# Fitting a nanobody to the strands of a glyoxalase

An exposed patch of β-strands poses a mixed chemical problem. Aromatic and aliphatic side chains offer surface to bury, but charged and polar groups lie beside them, and a binder that displaces their water must supply new partners. Here such a patch belongs to a glyoxalase from Actinomycetota, and the binder is a 122-residue nanobody.

Target sequence: MGRRSTIELVLDCKDPNRLATFWRETLGYRDFYMDANLAVLVPNEGSASPLLLQAVPEPKTGKNRMHLDIVVDDVEAEVDRLEALGARRIDEGVQSLGETRWVRMSDPEQNEFCVSTGVQW

Starting nanobody: QVQLVESGGGSAQPGGSLRLSCAVSGSTIKIYFAGWFRQAPGKQRELVARISSITGAANYADSVKGRFTISRDNGWNTVYLQSNSLKPEDSAVYYCNVRGFQPEARSFGDYWGQGTQVTVSS

Co-folded model of the target and the binder:
Amino acid sequence: MGRRSTIELVLDCKDPNRLATFWRETLGYRDFYMDANLAVLVPNEGSASPLLLQAVPEPKTGKNRMHLDIVVDDVEAEVDRLEALGARRIDEGVQSLGETRWVRMSDPEQNEFCVSTGVQW
Amino acid sequence: QVQLVESGGGSAQPGGSLRLSCAVSGSTIKIYFAGWFRQAPGKQRELVARISSITGAANYADSVKGRFTISRDNGWNTVYLQSNSLKPEDSAVYYCNVRGFQPEARSFGDYWGQGTQVTVSS
């Protein structure tokens, strides 16, 4: 067997505890560890990746060069739900490429993410 | 540094019982889940039982349901596997596994023991 790496999901932010409220509700995750500079959110079961929200002193400038995709069957319904939680749509309308449809959104700290039907492989 | 040490393995007759223990030590870790895996010669490692610190729920492989019980002490310093009604096909090396968060490293880690042999007579 060769070398194997694993991935941890860390989102740098200004206020981990405030941003945790949004991402916990968005993902259906629960608080696992919290202090002044870090929030750790986990799923109820162990198969999905935790999300770590880490305080950094730098403000967000510019576009995300990596982002999360929230994959759902009903993109419009999920977008409505997330707007009620404090997300904003970035573009007008729904984007598409082939069968894949998505909406670009921002979280309460302007981190960009997508709600989509998923990448076709 | 997190260390896991298994004990309680050994030989048993069919229908017998063994209680496996896993001592967790060496570093501060907030445990997310703990479990037992096993590997028989020529086979892939398989999950036997796992318990969530979040919900308290335990999950078992179909092959051991009703016969094996996973548990732990209140502080998660020791994780147990009570293995009843043992069968020859339960013979394997049993490994303790813990996934947990280390605040100083700001990361989750997966930790494994070195294993303990369980042998059930055929």

Nothing here is measured in an assay: structures and effects on binding alike are a model's predictions.

The target's strands present hydrophobic Phe32, Tyr33, Leu38, Val40, Val42 and Leu52 alongside Arg30 and Gln54, while its loops add Glu8, Asn44 and Glu45. Below, target residues are always labelled as such, and all others belong to the binder, whose binding loops are CDR1, CDR2 and CDR3. Numbering is sequential and follows no antibody scheme. Each variant is built on the running best, initially the starting nanobody, and compared with it.

## Variant 1: serine in place of Tyr32, leucine of Ile54, methionine of Phe101, lysine of Arg106

Tyr32 and Ile54 both lie against target Phe32 and Val42, Phe101 covers much of the hydrophobic patch, and Arg106 hydrogen-bonds to target Gln54. With these four mutations, affinity will probably fall sharply. The model cannot place the variant reliably, and with all three loops altered, no single mutation can be blamed. The starting design remains the running best.

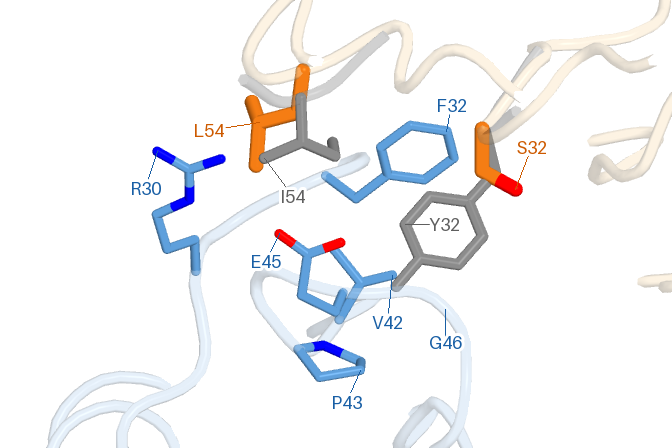
Leucine in place of Ile54 and serine in place of Tyr32, overlaid on the earlier pose near target Arg30, Phe32 and Val42, with old side chains gray, new ones orange and target residues blue. Dashes in these pictures mark polar contacts in a single prediction; a bond that most other predictions lack is treated as absent in the text.

## Variant 2: valine in place of Lys30, asparagine of Phe33, aspartate of Gly56, serine of Ala57

Lys30 rests on target Phe32, Phe33 grazes target Gly46, and the other two have no lasting contact. Taken together, the mutations appear binding-neutral in the model and are not kept. Val30 still meets target Phe32, and the other new residues stay clear of the target, which may explain the tolerance.

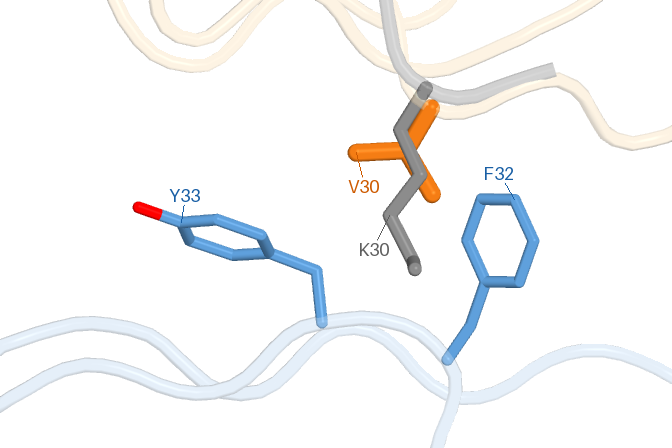
Valine in place of Lys30, beside target Phe32 and Tyr33.

## Variant 3: glutamine in place of Ile54, tyrosine of Thr55

Besides covering target Phe32 and Val42, Ile54 makes a backbone hydrogen bond to target Arg30. Thr55 just reaches target Asn44. With this pair, the nanobody is predicted to bind less tightly, so the running best stands. No dependable structure emerges, but a polar amide may suit this greasy spot poorly, or tyrosine may crowd it.

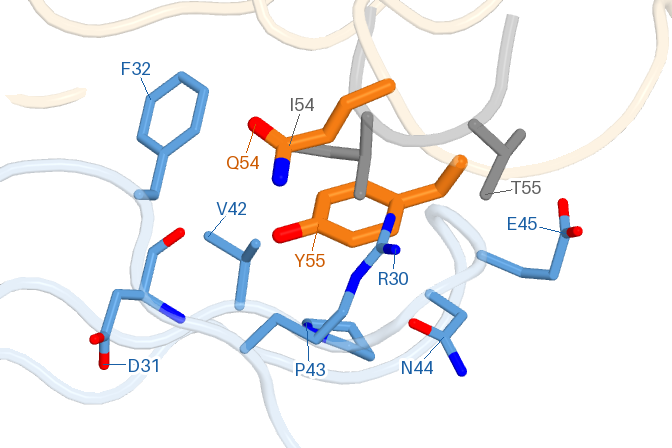
Glutamine in place of Ile54 and tyrosine in place of Thr55, overlaid on the earlier pose near target Arg30, Phe32, Val42 and Asn44.

## Variant 4: leucine in place of Tyr32, glutamate of Phe33

Tyr32 contacts target Phe32 and Val42 and hydrogen-bonds to the backbone of target Pro43, while Phe33 skims target Gly46. The computed effect on binding is favorable, and this variant becomes the running best. Leu32 keeps both hydrophobic contacts without the hydrogen bond, and Glu33 finds no stable partner. The hydrogen bond thus seems dispensable, though the contacts do not explain the gain.

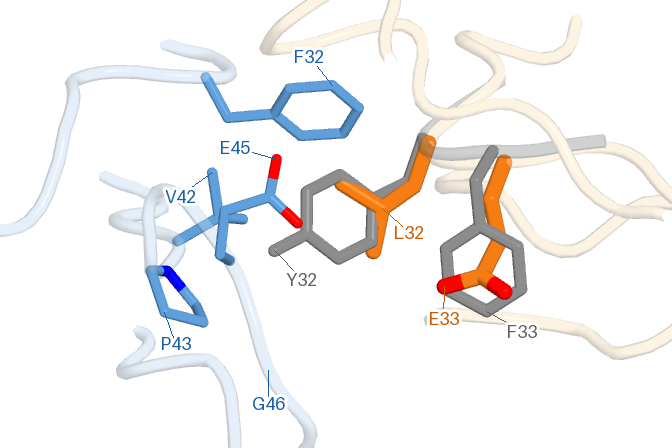
Leucine in place of Tyr32 and glutamate in place of Phe33, near target Phe32, Val42, Pro43 and Gly46.

## Variant 5: serine in place of Ala57, phenylalanine of Arg99

Ala57 brushes target Glu45. Arg99, originally salt-bridged to target Glu8, now only grazes target Pro50. After these mutations, predicted affinity holds, and the running best is unchanged. Neither new residue engages the target, although Ser107 gains a hydrogen bond to target Glu8. The arginine probably contributes little in this background.

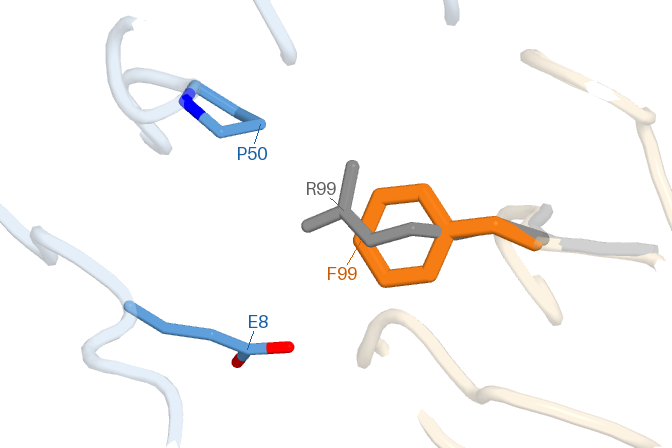
Phenylalanine in place of Arg99, near target Glu8 and Pro50.

## Variant 6: tyrosine in place of Arg50, glutamate of Ser53

Arg50 has no persistent contact, and Ser53 lightly touches target Phe32. When both are replaced, affinity is expected to drop steeply, and the variant is discarded. Tyr50 stays off the target. Glu53 makes a backbone hydrogen bond to target Arg30, but Ile54 loses target Phe32 and Phe108 loses target Leu52. The new bond seemingly cannot repay the lost packing.

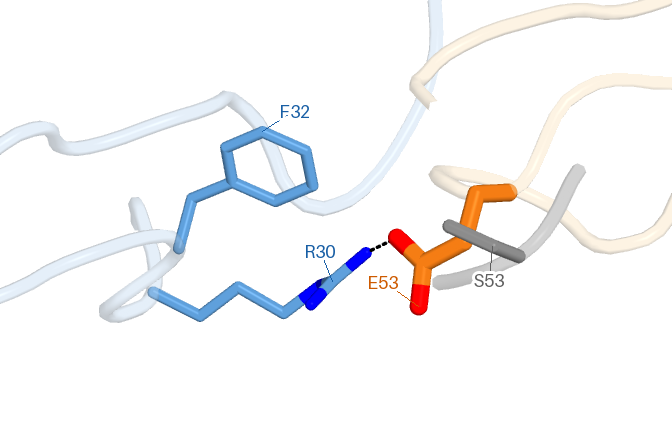
Glutamate in place of Ser53, beside target Arg30 and Phe32.

## Variant 7: lysine in place of Pro103, glycine of Arg106

Pro103 sits against target Tyr33. In the running best, Arg106 forms a salt bridge with target Asp35, hydrogen-bonds to the backbone of target Asn37 and leans on target Leu38. As a pair, the mutations are predicted to disfavor binding strongly and are dropped. The bound arrangement is uncertain, but removing proline and adding glycine could loosen CDR3 while stripping away two contacting side chains.

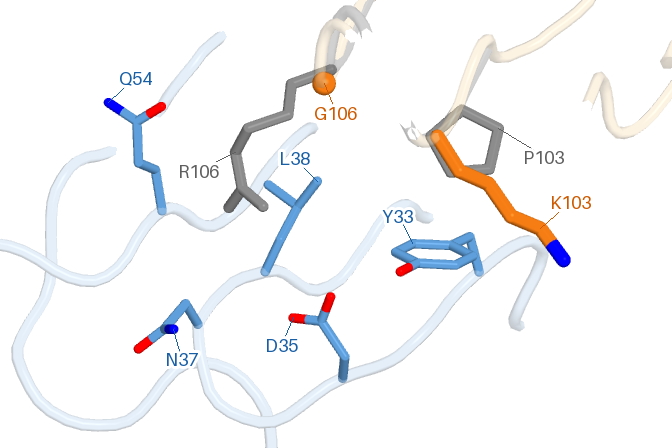
Glycine in place of Arg106 and lysine in place of Pro103, near target Tyr33, Asp35, Asn37 and Leu38.

## Variant 8: methionine in place of Leu32, leucine of Ser52, tyrosine of Phe101, serine of Pro103

Leu32, Phe101 and Pro103 together cover target Phe32, Tyr33, Leu38, Val40 and Val42, while Ser52 skims target Asn44. With these mutations, the modelled nanobody binds far less tightly, and none is kept. No trustworthy pose results. Burying new hydroxyl groups on a hydrophobic surface is one possible cost.

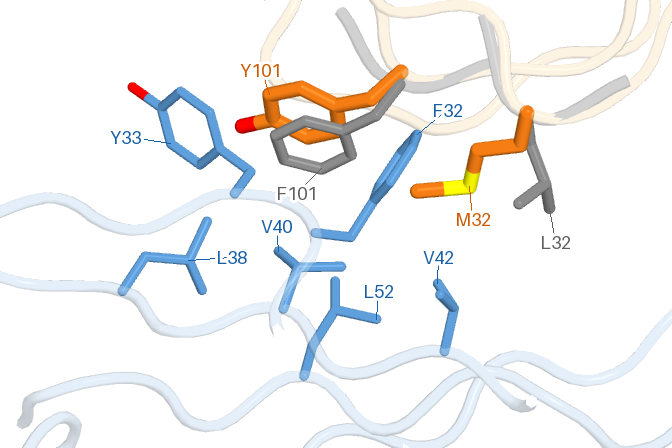
Tyrosine in place of Phe101 and methionine in place of Leu32, overlaid on the earlier pose near target Phe32, Tyr33, Val40 and Val42.

## Variant 9: serine in place of Leu32, aspartate of Ser53

Leu32 presses on target Phe32 and Val42, and Ser53 just reaches the same phenylalanine. The computed effect on binding is strongly unfavorable, so the running best stays. The new contacts are unresolved, but a small polar group and a carboxylate are plausibly poor neighbors for that aromatic ring.

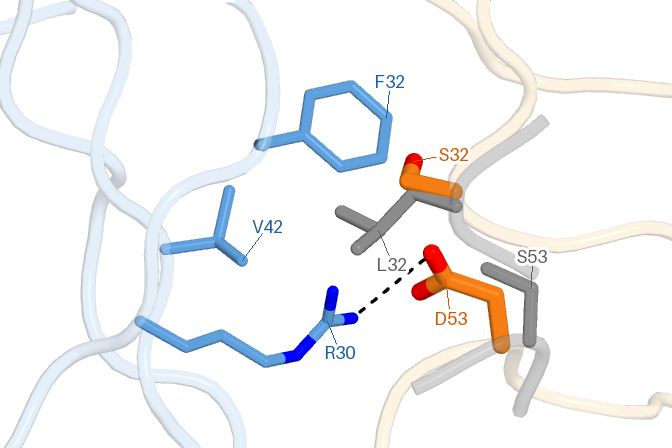
Serine in place of Leu32 and aspartate in place of Ser53, near target Arg30, Phe32 and Val42.

## Variant 10: phenylalanine in place of Arg99, alanine of Gly100, leucine of Ala105

Of these CDR3 residues, only Arg99 touches anything, glancing off target Pro50. As a result of the mutations, predicted affinity increases, giving a new running best. Phe99 lies against target Arg4 and Ser107 hydrogen-bonds to target Glu8, while Ala100 and Leu105 have no regular partners. Variant 5 has both Phe99 and that hydrogen bond without benefit, so Ala100 or Leu105 may help by shaping the loop.

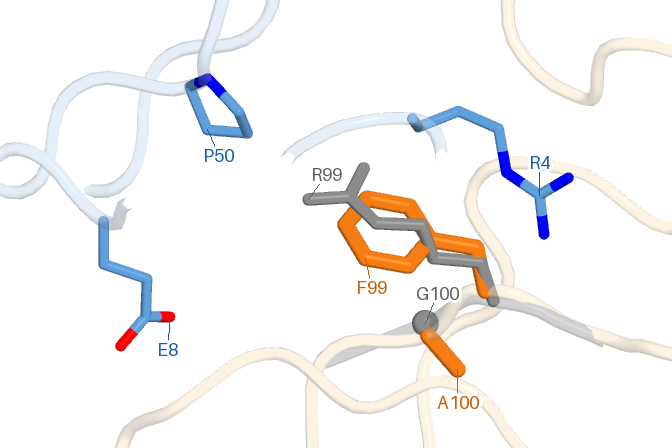
Phenylalanine in place of Arg99 and alanine in place of Gly100, near target Arg4, Glu8 and Pro50.

## Variant 11: valine in place of both Leu32 and Ile54, asparagine of Ser107

Leu32 and Ile54 share target Phe32 and Val42, and Ser107 bonds to target Glu8. With all three replaced, affinity is expected to decrease greatly, and the variant is set aside. The model settles on no clear pose. Shortening two neighbors in space may leave a gap, and asparagine may not reproduce serine's hydrogen bond.

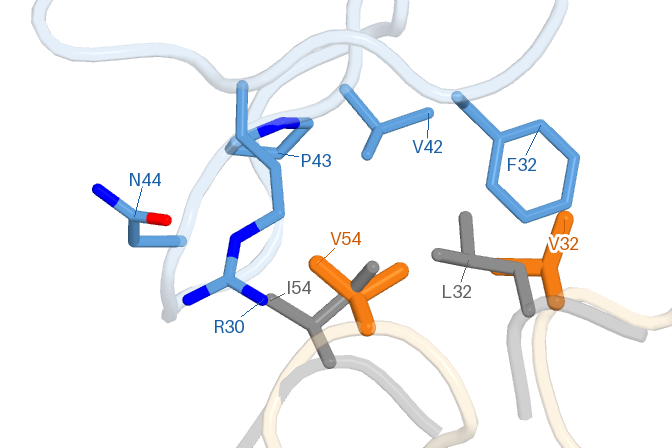
Valine in place of Ile54 and of Leu32, near target Arg30, Phe32 and Val42.

## Variant 12: tyrosine in place of both Leu32 and Glu33, valine of Ile54

Leu32 and Ile54 cover target Phe32 and Val42, while Glu33 grazes target Arg4. Taken together, the mutations are predicted to disfavor binding heavily and are not retained. No reliable structure shows why. The starting design accommodates Tyr32, so any harm from it may depend on its surroundings.

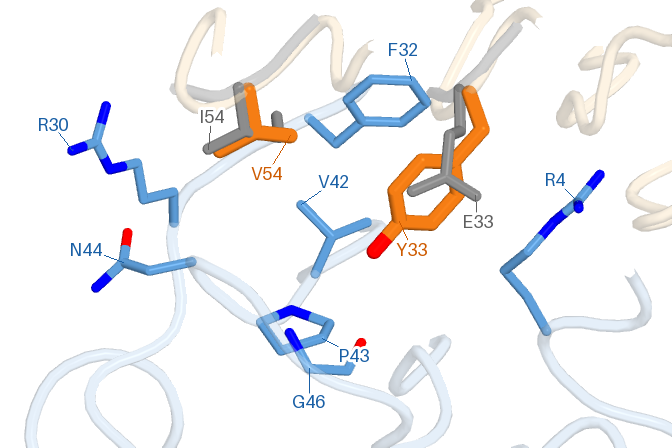
Valine in place of Ile54 and tyrosine in place of Glu33, overlaid on the earlier pose near target Arg4, Arg30, Phe32 and Val42.

## Variant 13: valine in place of Ile54, aspartate of Thr55

Ile54 contacts target Arg30, Phe32, Val42 and Asn44, and Thr55 brushes the last of these. With this pair, the nanobody is predicted to bind about as tightly, and the running best stands. Val54 retains only target Arg30 and Asn44, and Asp55 approaches the like charge of target Glu45. This tolerance suggests that Val54 alone does not explain variants 11 and 12.

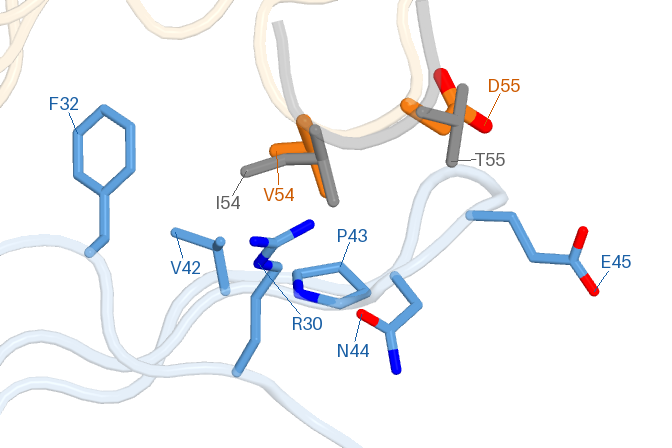
Valine in place of Ile54 and aspartate in place of Thr55, near target Arg30, Asn44 and Glu45.

## Variant 14: aspartate in place of Ile31, arginine of Ser107

Ile31 skims target Phe32, and Ser107 hydrogen-bonds to target Glu8. The computed effect on binding is very unfavorable, and neither mutation is kept. The variant cannot be positioned with confidence. Arginine may be too large for serine's place despite its complementary charge, or aspartate may be costly beside the aromatic ring.

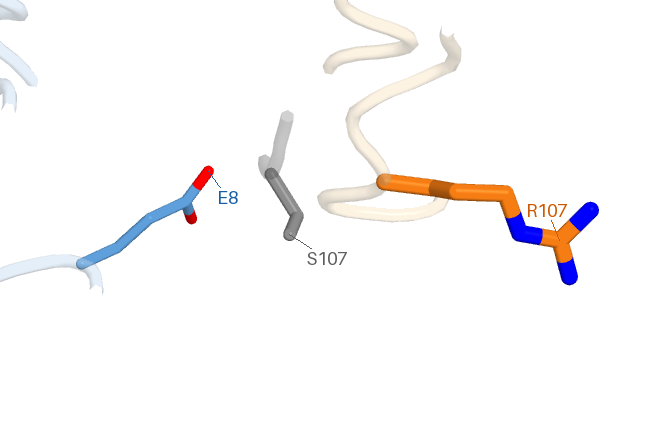
Arginine in place of Ser107, beside target Glu8.

## Variant 15: valine in place of Ile54, threonine of Ala58

Ile54 spans target Arg30, Phe32, Val42 and Asn44, whereas Ala58 has no lasting contact. After these mutations, predicted affinity holds, leaving the running best as it is. Val54 rests on target Arg30 and makes a backbone hydrogen bond to it, and Thr58 stays free. Valine again seems adequate when Leu32 is present.

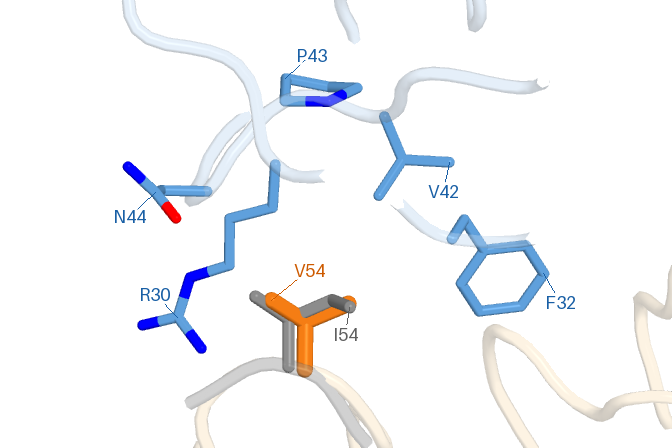
Valine in place of Ile54, near target Arg30, Phe32, Val42 and Asn44.

## Variant 16: aspartate in place of Thr55, leucine of Phe101, asparagine of Gln102, phenylalanine of Gly109

Phe101 covers target Phe32, Tyr33, Leu38 and Val40, Thr55 grazes target Asn44, and the others make no sustained contact. With these mutations, affinity is expected to increase, and the variant becomes the running best. Leu101 keeps target Tyr33 and Val40, Asp55 brushes target Asn44 and Glu45, and Asn102 and Phe109 remain unengaged. Arg106 loses its bonds to target Asp35 and Asn37. These contacts leave the gain unexplained, and no one mutation can take the credit.

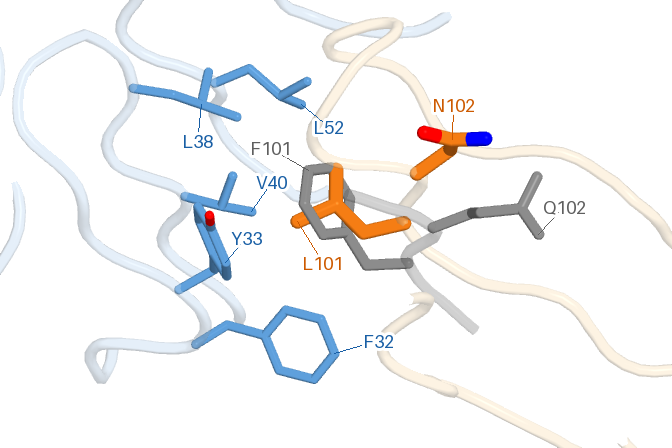
Leucine in place of Phe101 and asparagine in place of Gln102, near target Phe32, Tyr33, Leu38 and Val40.

## Variant 17: isoleucine in place of Leu32, glutamine of Ile54, asparagine of Asp55

Leu32 meets target Phe32, Ile54 meets target Arg30, Val42 and Asn44, and Asp55 skims target Asn44 and Glu45. As a group, the mutations are predicted to disfavor binding strongly and are dropped. Ile32 keeps its partner, but Asn55 has none. The binder's Gln54 hydrogen-bonds to target Arg30 while losing target Val42 and Asn44. As in variant 6, a polar bond appears a poor exchange for packing.

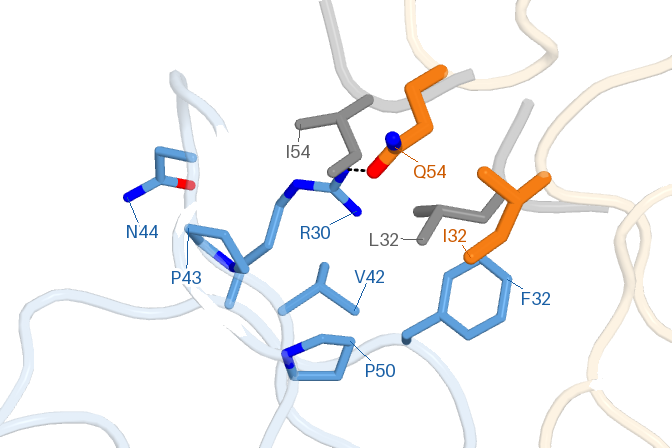
Glutamine in place of Ile54 and isoleucine in place of Leu32, near target Arg30, Phe32, Val42 and Asn44.

## The resulting design

Variant 16 is the overall best, combining its own mutations with those of variants 4 and 10. It is predicted to bind far better than the starting nanobody, through an interface modelled with moderate confidence.

Final sequence: QVQLVESGGGSAQPGGSLRLSCAVSGSTIKILEAGWFRQAPGKQRELVARISSIDGAANYADSVKGRFTISRDNGWNTVYLQSNSLKPEDSAVYYCNVFALNPELRSFFDYWGQGTQVTVSS

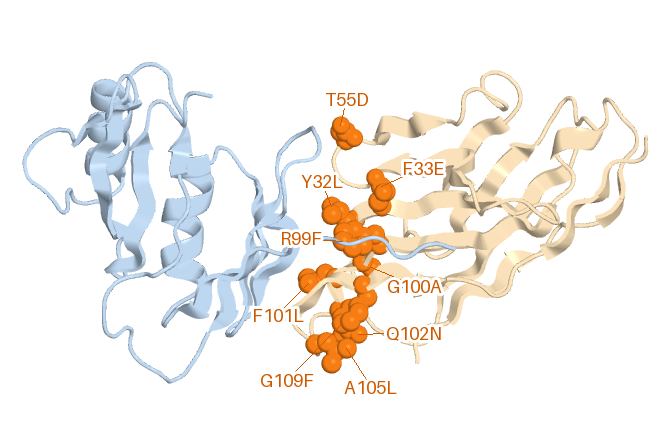
The final complex, with the target pale blue, the binder pale orange and side chains that differ from the start as orange spheres.

## What this target wants from a binder

The predictions favor hydrophobic cover for the strands: leucine at position 32 on target Phe32, isoleucine or valine at 54 beside target Arg30, leucine at 101 and proline at 103 on target Tyr33, and phenylalanine at 108 across target Phe32, Val40, Pro50 and Leu52. Around this core, the small hydroxyl side chain of Ser107 bonds to target Glu8, and the long Arg106 reaches target Leu38, Gln54 and the backbone of target Ala55. Lys30 adds packing on target Phe32 and Tyr33, and framework Arg45 and Trp112 meet target Met1. Positions with little contact also deserve attention, since every retained variant changes some.

The predictions argue against glutamine at 54, an acidic residue at 53, and replacing Leu32, Pro103, Arg106 or Ser107, although each warning rests on mutations made in combination. Overall, they favor preserving the nonpolar fit over trading it for another hydrogen bond.